# Redesigning a minibinder for the phosphatase RsbX

The surface that this binder covers on RsbX, a bacterial phosphoserine phosphatase, consists of a strand rich in arginine and lysine, the loop that follows it, and a neighbouring helical stretch. The binder is a three-helix protein of 78 residues. Every structure and binding outcome here is computed, and none is measured in an experiment.

Target sequence: MIRTKHIDISVFQKVKHGNVDCGDSYFYYQEGDYFICVIVDGLGSGTLANESSQAVVNVIKSNPFMSITEMIRLSNHALIGKRGVVLGILQLNLKTEQFTYSSIGNIGLMTINSDGRKRRNIPMSGYLGGYLPKAKVINGTFKTDTIFIMFSDGVLAHELTDRLFDKQSVYEITEAFASKMEPTRDDDTTLAVMKYI

Starting binder: MLSEEEVEEKRAELEDLDEEFLDLEDSKASKEDIKKELSKLKKKVQKVQQEVKDYPQFDKFIEDLLAMIKILSKELSQ

The predicted pose of the binder on its target:
């Protein structure tokens, strides 16, 4: 029996210590062979950062498969009068097994191949919300059992360790991350773990 | 000053050095052998750090990588 192609996803999010509203927002969606995951981190923290990150998520949510150029343009417009954001956008085509990762600012991507080899990408500096910046764009391929990890800069480097990736499911990975992370967060924290099944 | 092409070459080099760290973290070699390779890796990272000192987009990544090398080296010494 041929297994149905899909992306399993689990997201961990925790608000900055002392705040009610998380400045990070996320969105993911799959339709047919196309999958998107977005993390948006509003500059600063609290309610105003949340309003900015939500504004961008709402733009992308209204048409999740528009071009990256249009996403960035419309999101920049939606941020007029609001704080800027940083964002990462992962797009997977399950039919062609090609991915695109587009980022403005410090949203990280780690990929783990089916053979266990890991790669972390260096995000560009900058933010959206002003004049229009260039996004950093990475293209690649993937296959069954590839893991993608997107994370805001509230995730500490030492928290992304080997033992997280011994786990079988995205839920187990996010639970292991949550159990090991430092108890008081100096920043809003978002980690999205995705696996191609 | 580095050209755009040279900056991208440094980015790729740093990503390769980070992958080398992650491989060492997974390694089944002796603690002594891993510590030796971490010392060599640290020197490679510090060399790139100097070469890109005027490019602050690399600062956080380099600082995080050096910190992780230090942490693993300390753990292997215990």
């Amino acid at each position: 029996m041929i297994r149905t192609k899909h992306i399993d996803i689990s997201v961990f999010q925790k608000v900055k210590h002392g705040n009610v509203d998380c400045g990070d927002s996320y969105f993911y969606y799959q339709e047919g062979d196309y999958f998107i995951c977005v993390i948006v981190d509003g500059l600063g923290s609290g309610t105003l950062a949340n309003e900015s990150s939500q504004a961008v998520v709402n733009v992308i949510k209204s048409n999740p498969f528009m071009s990256i150029t249009e996403m960035i343009r419309l999101s920049n417009h939606a941020l007029i009068g609001k704080r800027g954001v940083v964002l990462g956008i992962l797009q997977l085509n399950l039919k062609t097994e090609q991915f695109t990762y587009s980022s403005i600012g410090n949203i990280g991507l780690m990929t783990i191949n089916s053979d266990g080899r890991k790669r972390r990408n260096i995000p560009m500096s900058g933010y959206l919300g002003g004049y229009l910046p260039k996004a950093k764009v990475i293209n690649g391929t993937f296959k069954t059992d590839t893991i993608f990890i997107m994370f805001s800069d509230g995730v500490l480097a030492h928290e992304l360790t080997d033992r997280l990736f011994d786990k079988q499911s995205v839920y187990e990975i996010t639970e292991a991350f949550a159990s090991k992370m430092e108890p008081t967060r100096d920043d809003d924290t978002t980690l999205a773990v995705m696996k191609y099944i | 000053m580095l050209s755009e092409e040279e900056v991208e070459e440094k980015r790729a080099e740093l990503e390769d050095l980070d992958e080398e760290f992650l491989d060492l973290e997974d390694s089944k070699a002796s603690k002594e052998d891993i510590k030796k390779e971490l010392s060599k890796l640290k020197k490679k990272v510090q060399k790139v750090q100097q070469e890109v000192k005027d490019y602050p987009q690399f600062d956080k990544f380099i600082e995080d990588l050096l910190a992780m090398i230090k942490i693993l080296s300390k753990e292997l010494s215990q």

Binder helices 1 and 3 face the target. All changes are made in the binder, and every residue numbered above 100 belongs to the target. Each design is built from, and compared with, the working design, meaning the best so far.

## D16N and Q57E

Do D16N and Q57E make the binder less effective?

Prediction: No, about equally effective, so the starting sequence remains the working design.

Binder Asp16 forms a salt bridge with target Arg119, which neutral Asn16 only grazes. Position 57 stays at the fringe, near target Ser125. The bridge may be dispensable, or offset by new packing from binder Phe61 and Ile71.

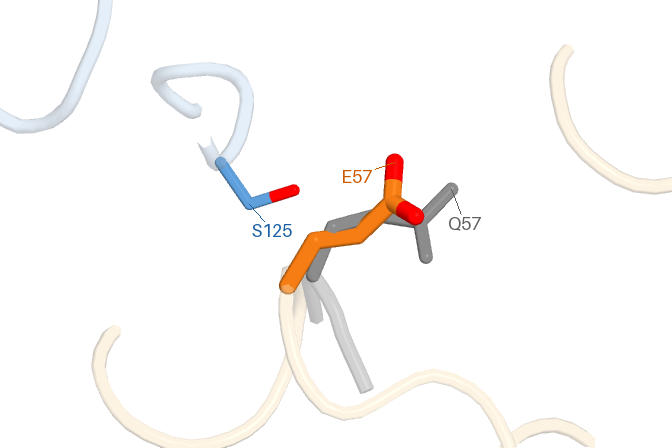
Q57E near target Ser125, with the old side chain gray, the new one orange and the target's residue blue. Throughout, dashed lines are the polar contacts of just the one model drawn; the text follows the consensus of the predictions, so the two can differ.

## E25N and K70D

Should a design with E25N and K70D bind worse than the working design?

Prediction: No, it should bind far better, and it becomes the working design.

Binder Glu25 sits near another negative charge, target Asp162. Asn25 removes that pairing and hydrogen-bonds to the backbone of target Thr161. Position 70 has no lasting target contact, so E25N is the likelier cause, though it is not tested alone.

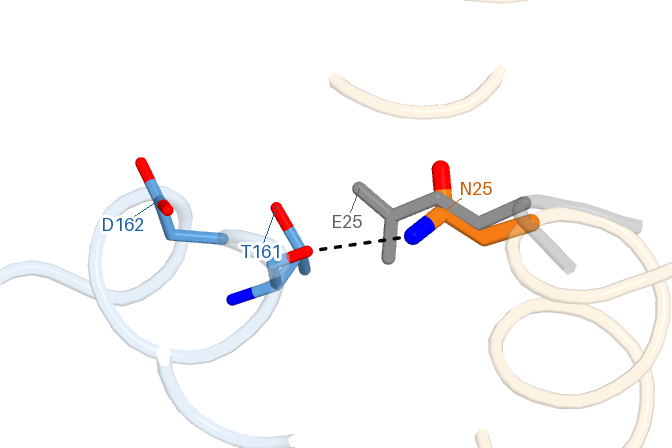
E25N with target Thr161 and Asp162.

## E8Q, R11Y, F21Y and Q57E

Do E8Q, R11Y, F21Y and Q57E strengthen or weaken the complex?

Prediction: They weaken it and are dropped.

Binder Gln8 loses the salt bridge from Glu8 to target Lys136, although binder Glu15 picks up that lysine. Tyr11 rests on target Ile122 as arginine does, Tyr21 settles against Thr161, and Glu57 stays peripheral. In helix 3, Phe58 and Met68 lose their packing on target Ile122 and His158, respectively. The losses plausibly outweigh the gains.

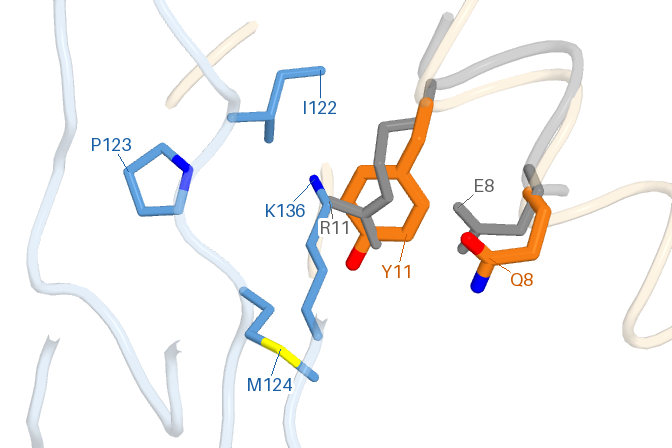
R11Y and E8Q with target Ile122, Pro123, Met124 and Lys136.

## R11D, D23A, N25E and V48I

Do R11D, D23A, N25E and V48I make the binder less effective?

Prediction: Yes, far less effective. The working design stands.

Binder Asp11 pairs with target Lys136, but binder Glu8 loses its own bridge there. Ala23 gives up contact with target Arg117, and Ile48 lies away from the interface. Restoring Glu25 removes the hydrogen bond to target Thr161, which fits the idea that Asn25 matters without proving it.

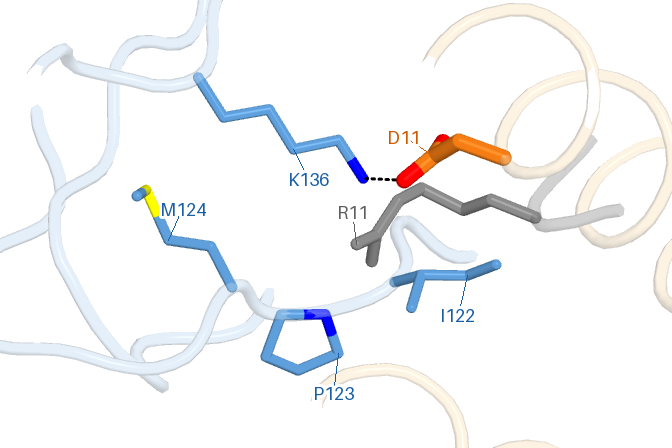
R11D with target Ile122, Pro123, Met124 and Lys136.

## L22F, Q57M, D64E and M68L

Should we expect poorer binding with L22F, Q57M, D64E and M68L?

Prediction: No, binding should improve, and all four changes carry forward.

Binder Leu22 lies against target Lys118 and Arg120, whereas the larger Phe22 spans Met110, Lys118, Leu160 and Thr161. Glu64, one carbon longer than aspartate, reaches target Arg120 for a salt bridge. Leu68 keeps the packing on target Ala157 and His158 and adds Thr161, while Met57 remains marginal. Fuller nonpolar packing and the new charge pair may both contribute.

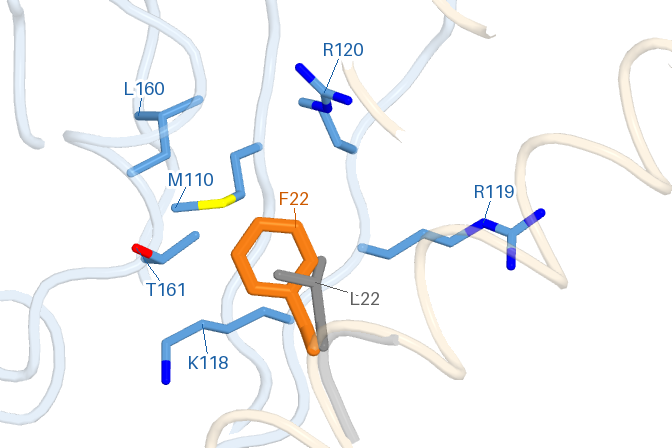
L22F among target Met110, Lys118, Arg119, Arg120, Leu160 and Thr161.

## D23A, M57Q, K60R and A67E

Is the complex stronger or weaker with D23A, M57Q, K60R and A67E?

Prediction: Neither, so the working design stays.

Binder Ala23 gives up a salt bridge to target Arg117, while Arg60 gains one with target Asp153. These effects may cancel, or both may be small. Gln57 only skims the target, and Glu67 makes no stable contact.

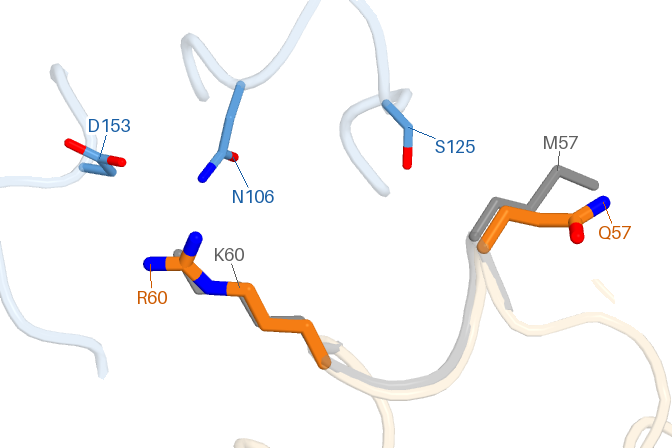
K60R and M57Q with target Asn106, Ser125 and Asp153.

## M57F and E64R

Do M57F and E64R leave the binder less effective?

Prediction: Yes, far less effective, and both are discarded.

The binder cannot be placed reliably on the target, so there are no new contacts to read. Binder Glu64 pairs with target Arg120, and an arginine there would presumably turn attraction into repulsion. The bulky Phe57 could also play a part.

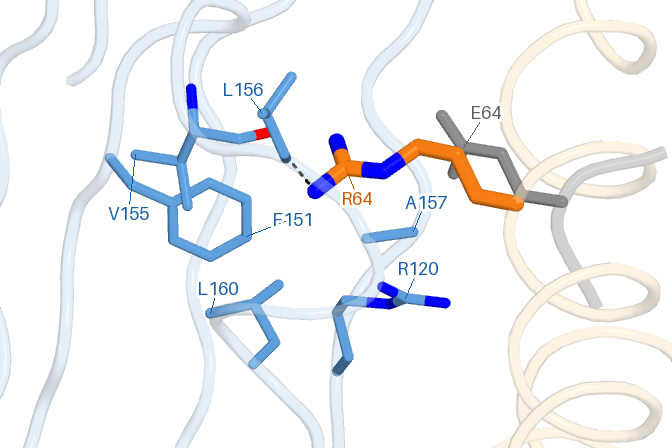
E64R, in an uncertain placement, with target residues including Arg120, Ala157 and Leu160.

## M1G and L65T

Should the design with M1G and L65T bind worse than the working design?

Prediction: No, about the same, and it is not adopted.

Binder position 1 has no lasting contact with the target as either residue. In helix 3, the smaller, polar Thr65 just brushes target Arg120, apparently to little effect here.

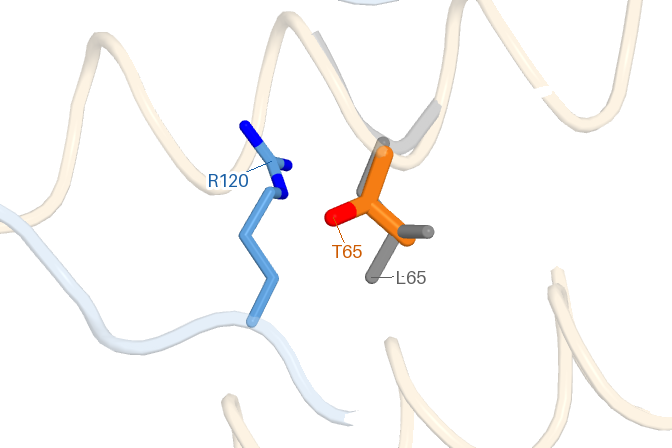
L65T beside target Arg120.

## A12E and L65T

Do A12E and L65T strengthen or weaken the complex?

Prediction: They strengthen it, giving a new working design.

Binder Glu12, like alanine, hardly reaches target Arg119, and Thr65 again brushes Arg120, so direct contacts explain little. Nearby, binder Glu15 gains a hydrogen bond to target Asn121, and Glu19 packs against Arg119. Since L65T makes no clear difference alongside M1G, the gain may come from added negative charge near the basic strand, alone or together with Thr65.

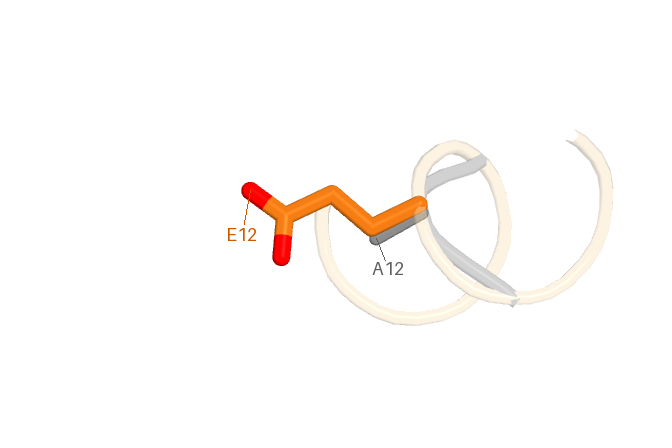
A12E, with no target residue close enough to draw.

## S39K and F58V

Do S39K and F58V make the binder less effective?

Prediction: No, about equally effective. Neither is kept.

Binder Phe58 rests on target Ile122, which the shorter Val58 scarcely reaches. Binder Arg11, Leu14 and Phe61 also cover that isoleucine, perhaps making the ring redundant. Position 39, in helix 2, is outside the interface.

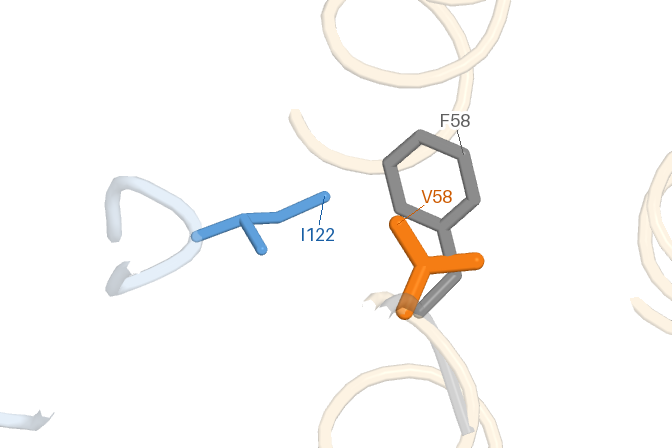
F58V beside target Ile122.

## D16Y and D23N

Should D16Y and D23N give poorer binding than the working design?

Prediction: Yes, poorer, so they are set aside.

Binder Asp16 and Asp23 form salt bridges with target Arg119 and Arg117, and the neutral replacements lose them. Binder Glu19 also loses its bridge to Arg119, though Glu20 picks up Arg117. Earlier designs tolerate the loss of either aspartate, which suggests a cumulative cost of removing charge, although tyrosine itself may be unsuitable.

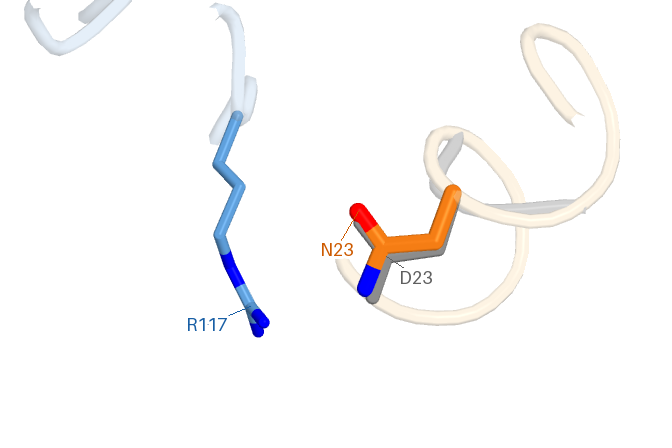
D23N beside target Arg117.

## V7L and S73I

Do V7L and S73I tighten or loosen the complex?

Prediction: They do neither, and the working design is unchanged.

Both add nonpolar bulk, in binder helices 1 and 3, but neither position engages the target before or after, which probably explains the tie.

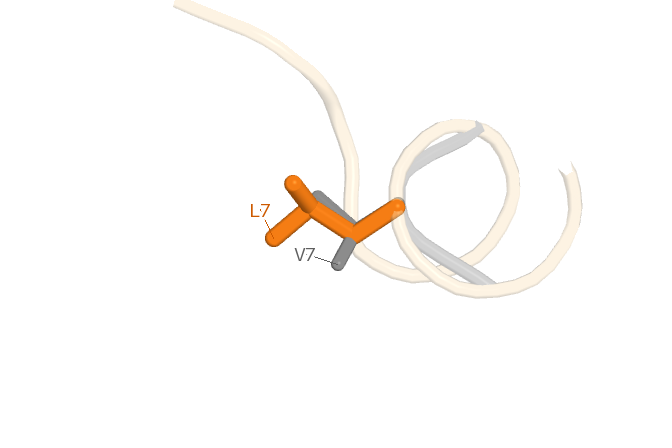
V7L, with no target residue near enough to show.

## E15M, L17M, F22E and K35I

Is the binder less effective with E15M, L17M, F22E and K35I?

Prediction: Yes, far less effective, and none carries forward.

Binder Met15 still touches target Ile122 but loses glutamate's salt bridge to Arg119 and its hydrogen bonds to Asn121 and the Ile122 backbone. Glu22 pairs with target Lys118, yet abandons Met110, Leu160 and Thr161 and brings negative charge near Asp162. Either change could be costly. Positions 17 and 35 stay clear of the target.

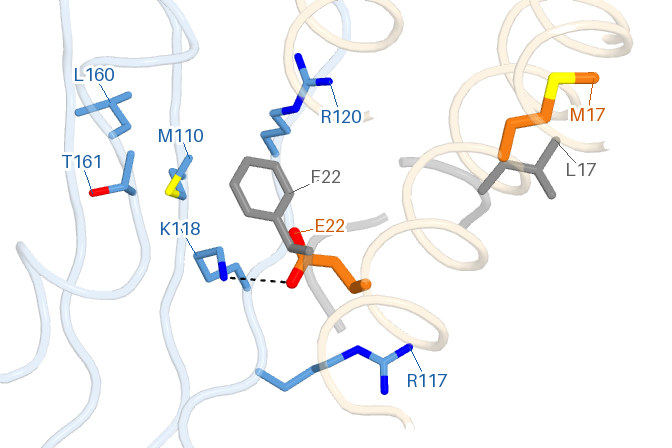
F22E and L17M with target Met110, Arg117, Lys118, Arg120, Leu160 and Thr161.

## E15T and F61M

Should a design carrying E15T and F61M bind worse?

Prediction: Yes, worse than the working design, which is retained.

Binder Thr15 leans on target Arg119 but, being short and uncharged, reproduces none of glutamate's polar bonds. Met61 preserves the packing on target Arg120 and Ile122, while binder Phe58 slips off Ile122. The contacts point to position 15, though F61M cannot be excluded.

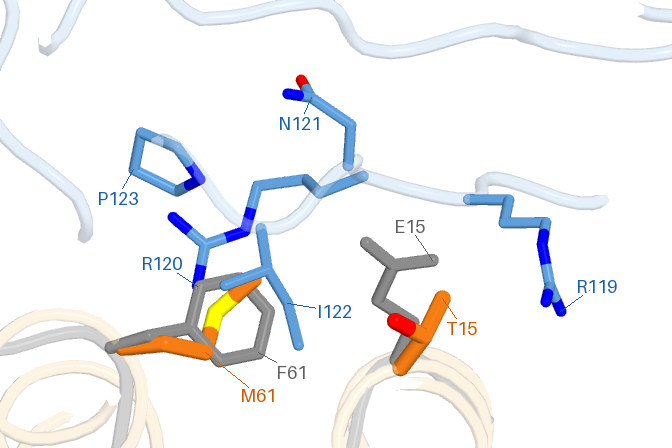
E15T and F61M along target Arg119 to Pro123.

## E63S and I71E

Do E63S and I71E strengthen or weaken the complex?

Prediction: They do neither and are not taken up.

Binder position 63 has no persistent target contact, and Glu71 only grazes target His158. These helix 3 sites seem too peripheral for the shift in charge to matter.

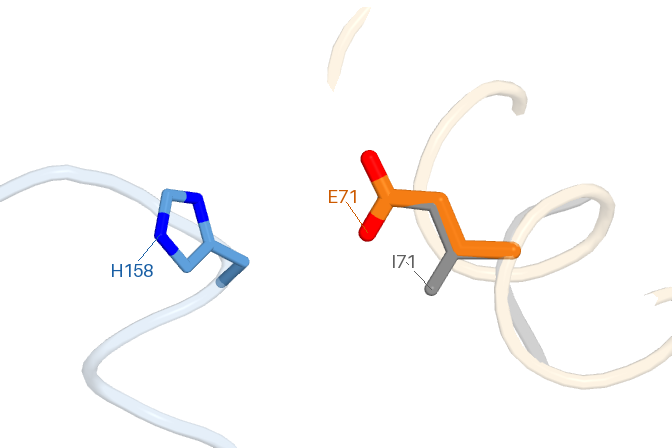
I71E near target His158.

## E8D, E15V, E19A and E64M

Do E8D, E15V, E19A and E64M render the binder less effective?

Prediction: Yes, far less effective, so the working design holds.

Each change costs charge pairing with the target: Asp8 with Lys136, Val15 with Arg119, Ala19 with Arg117 and Arg119, and Met64 with Arg120. The hydrogen bonds from position 15 vanish too, and binder Phe22 loses much of its packing. New contacts, including a bridge from binder Glu12 to Arg119, apparently cannot compensate.

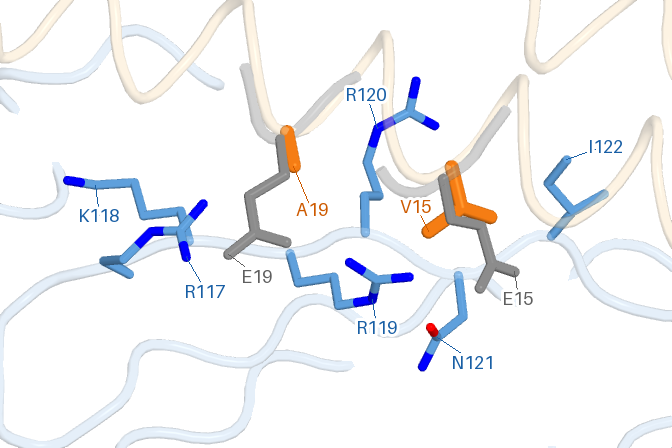
E15V and E19A along target Arg117 to Ile122.

## What RsbX wants from a binder

The best design overall carries A12E, L22F, E25N, Q57M, D64E, L65T, M68L and K70D. It is predicted to bind far better than the start, with a confidently modelled interface.

Final binder: MLSEEEVEEKREELEDLDEEFFDLNDSKASKEDIKKELSKLKKKVQKVQQEVKDYPMFDKFIEETLALIDILSKELSQ

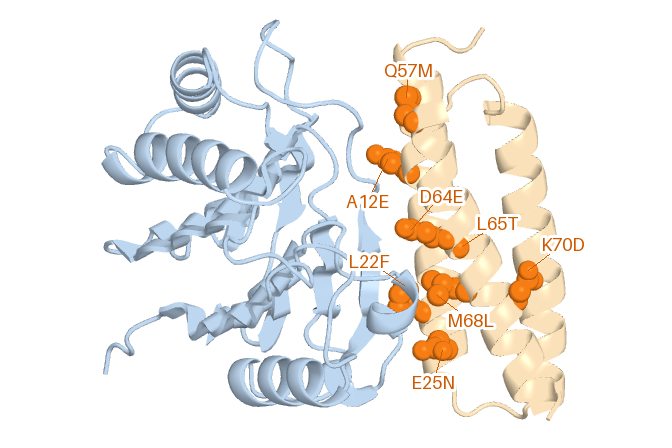
The final complex, with the target pale blue, the binder pale orange and the side chains that differ from the start as orange spheres.

Because the changes come in groups, individual roles are inferred. The predictions favor an acidic binder face along target Arg117 to Arg120. Glu15 appears central, combining a salt bridge with hydrogen bonds, and every design that replaces it fares worse. Asp18, Glu19, Asp26 and Glu64 extend the charge pairing, supported by Asp16 and Asp23.

Toward the target's helical stretch, the predictions favor uncharged side chains: aromatic Phe22 against Met110 and Leu160, nonpolar Leu68 against Ala157 and His158, and polar Asn25 bonding to the Thr161 backbone. Binder Leu14 and Phe61 supply nonpolar cover for target Ile122, where position 58 can be smaller.

The predictions disfavor stripping several acids from the binding face, placing positive charge at position 64, and putting glutamate at position 22 or 25, close to target Asp162.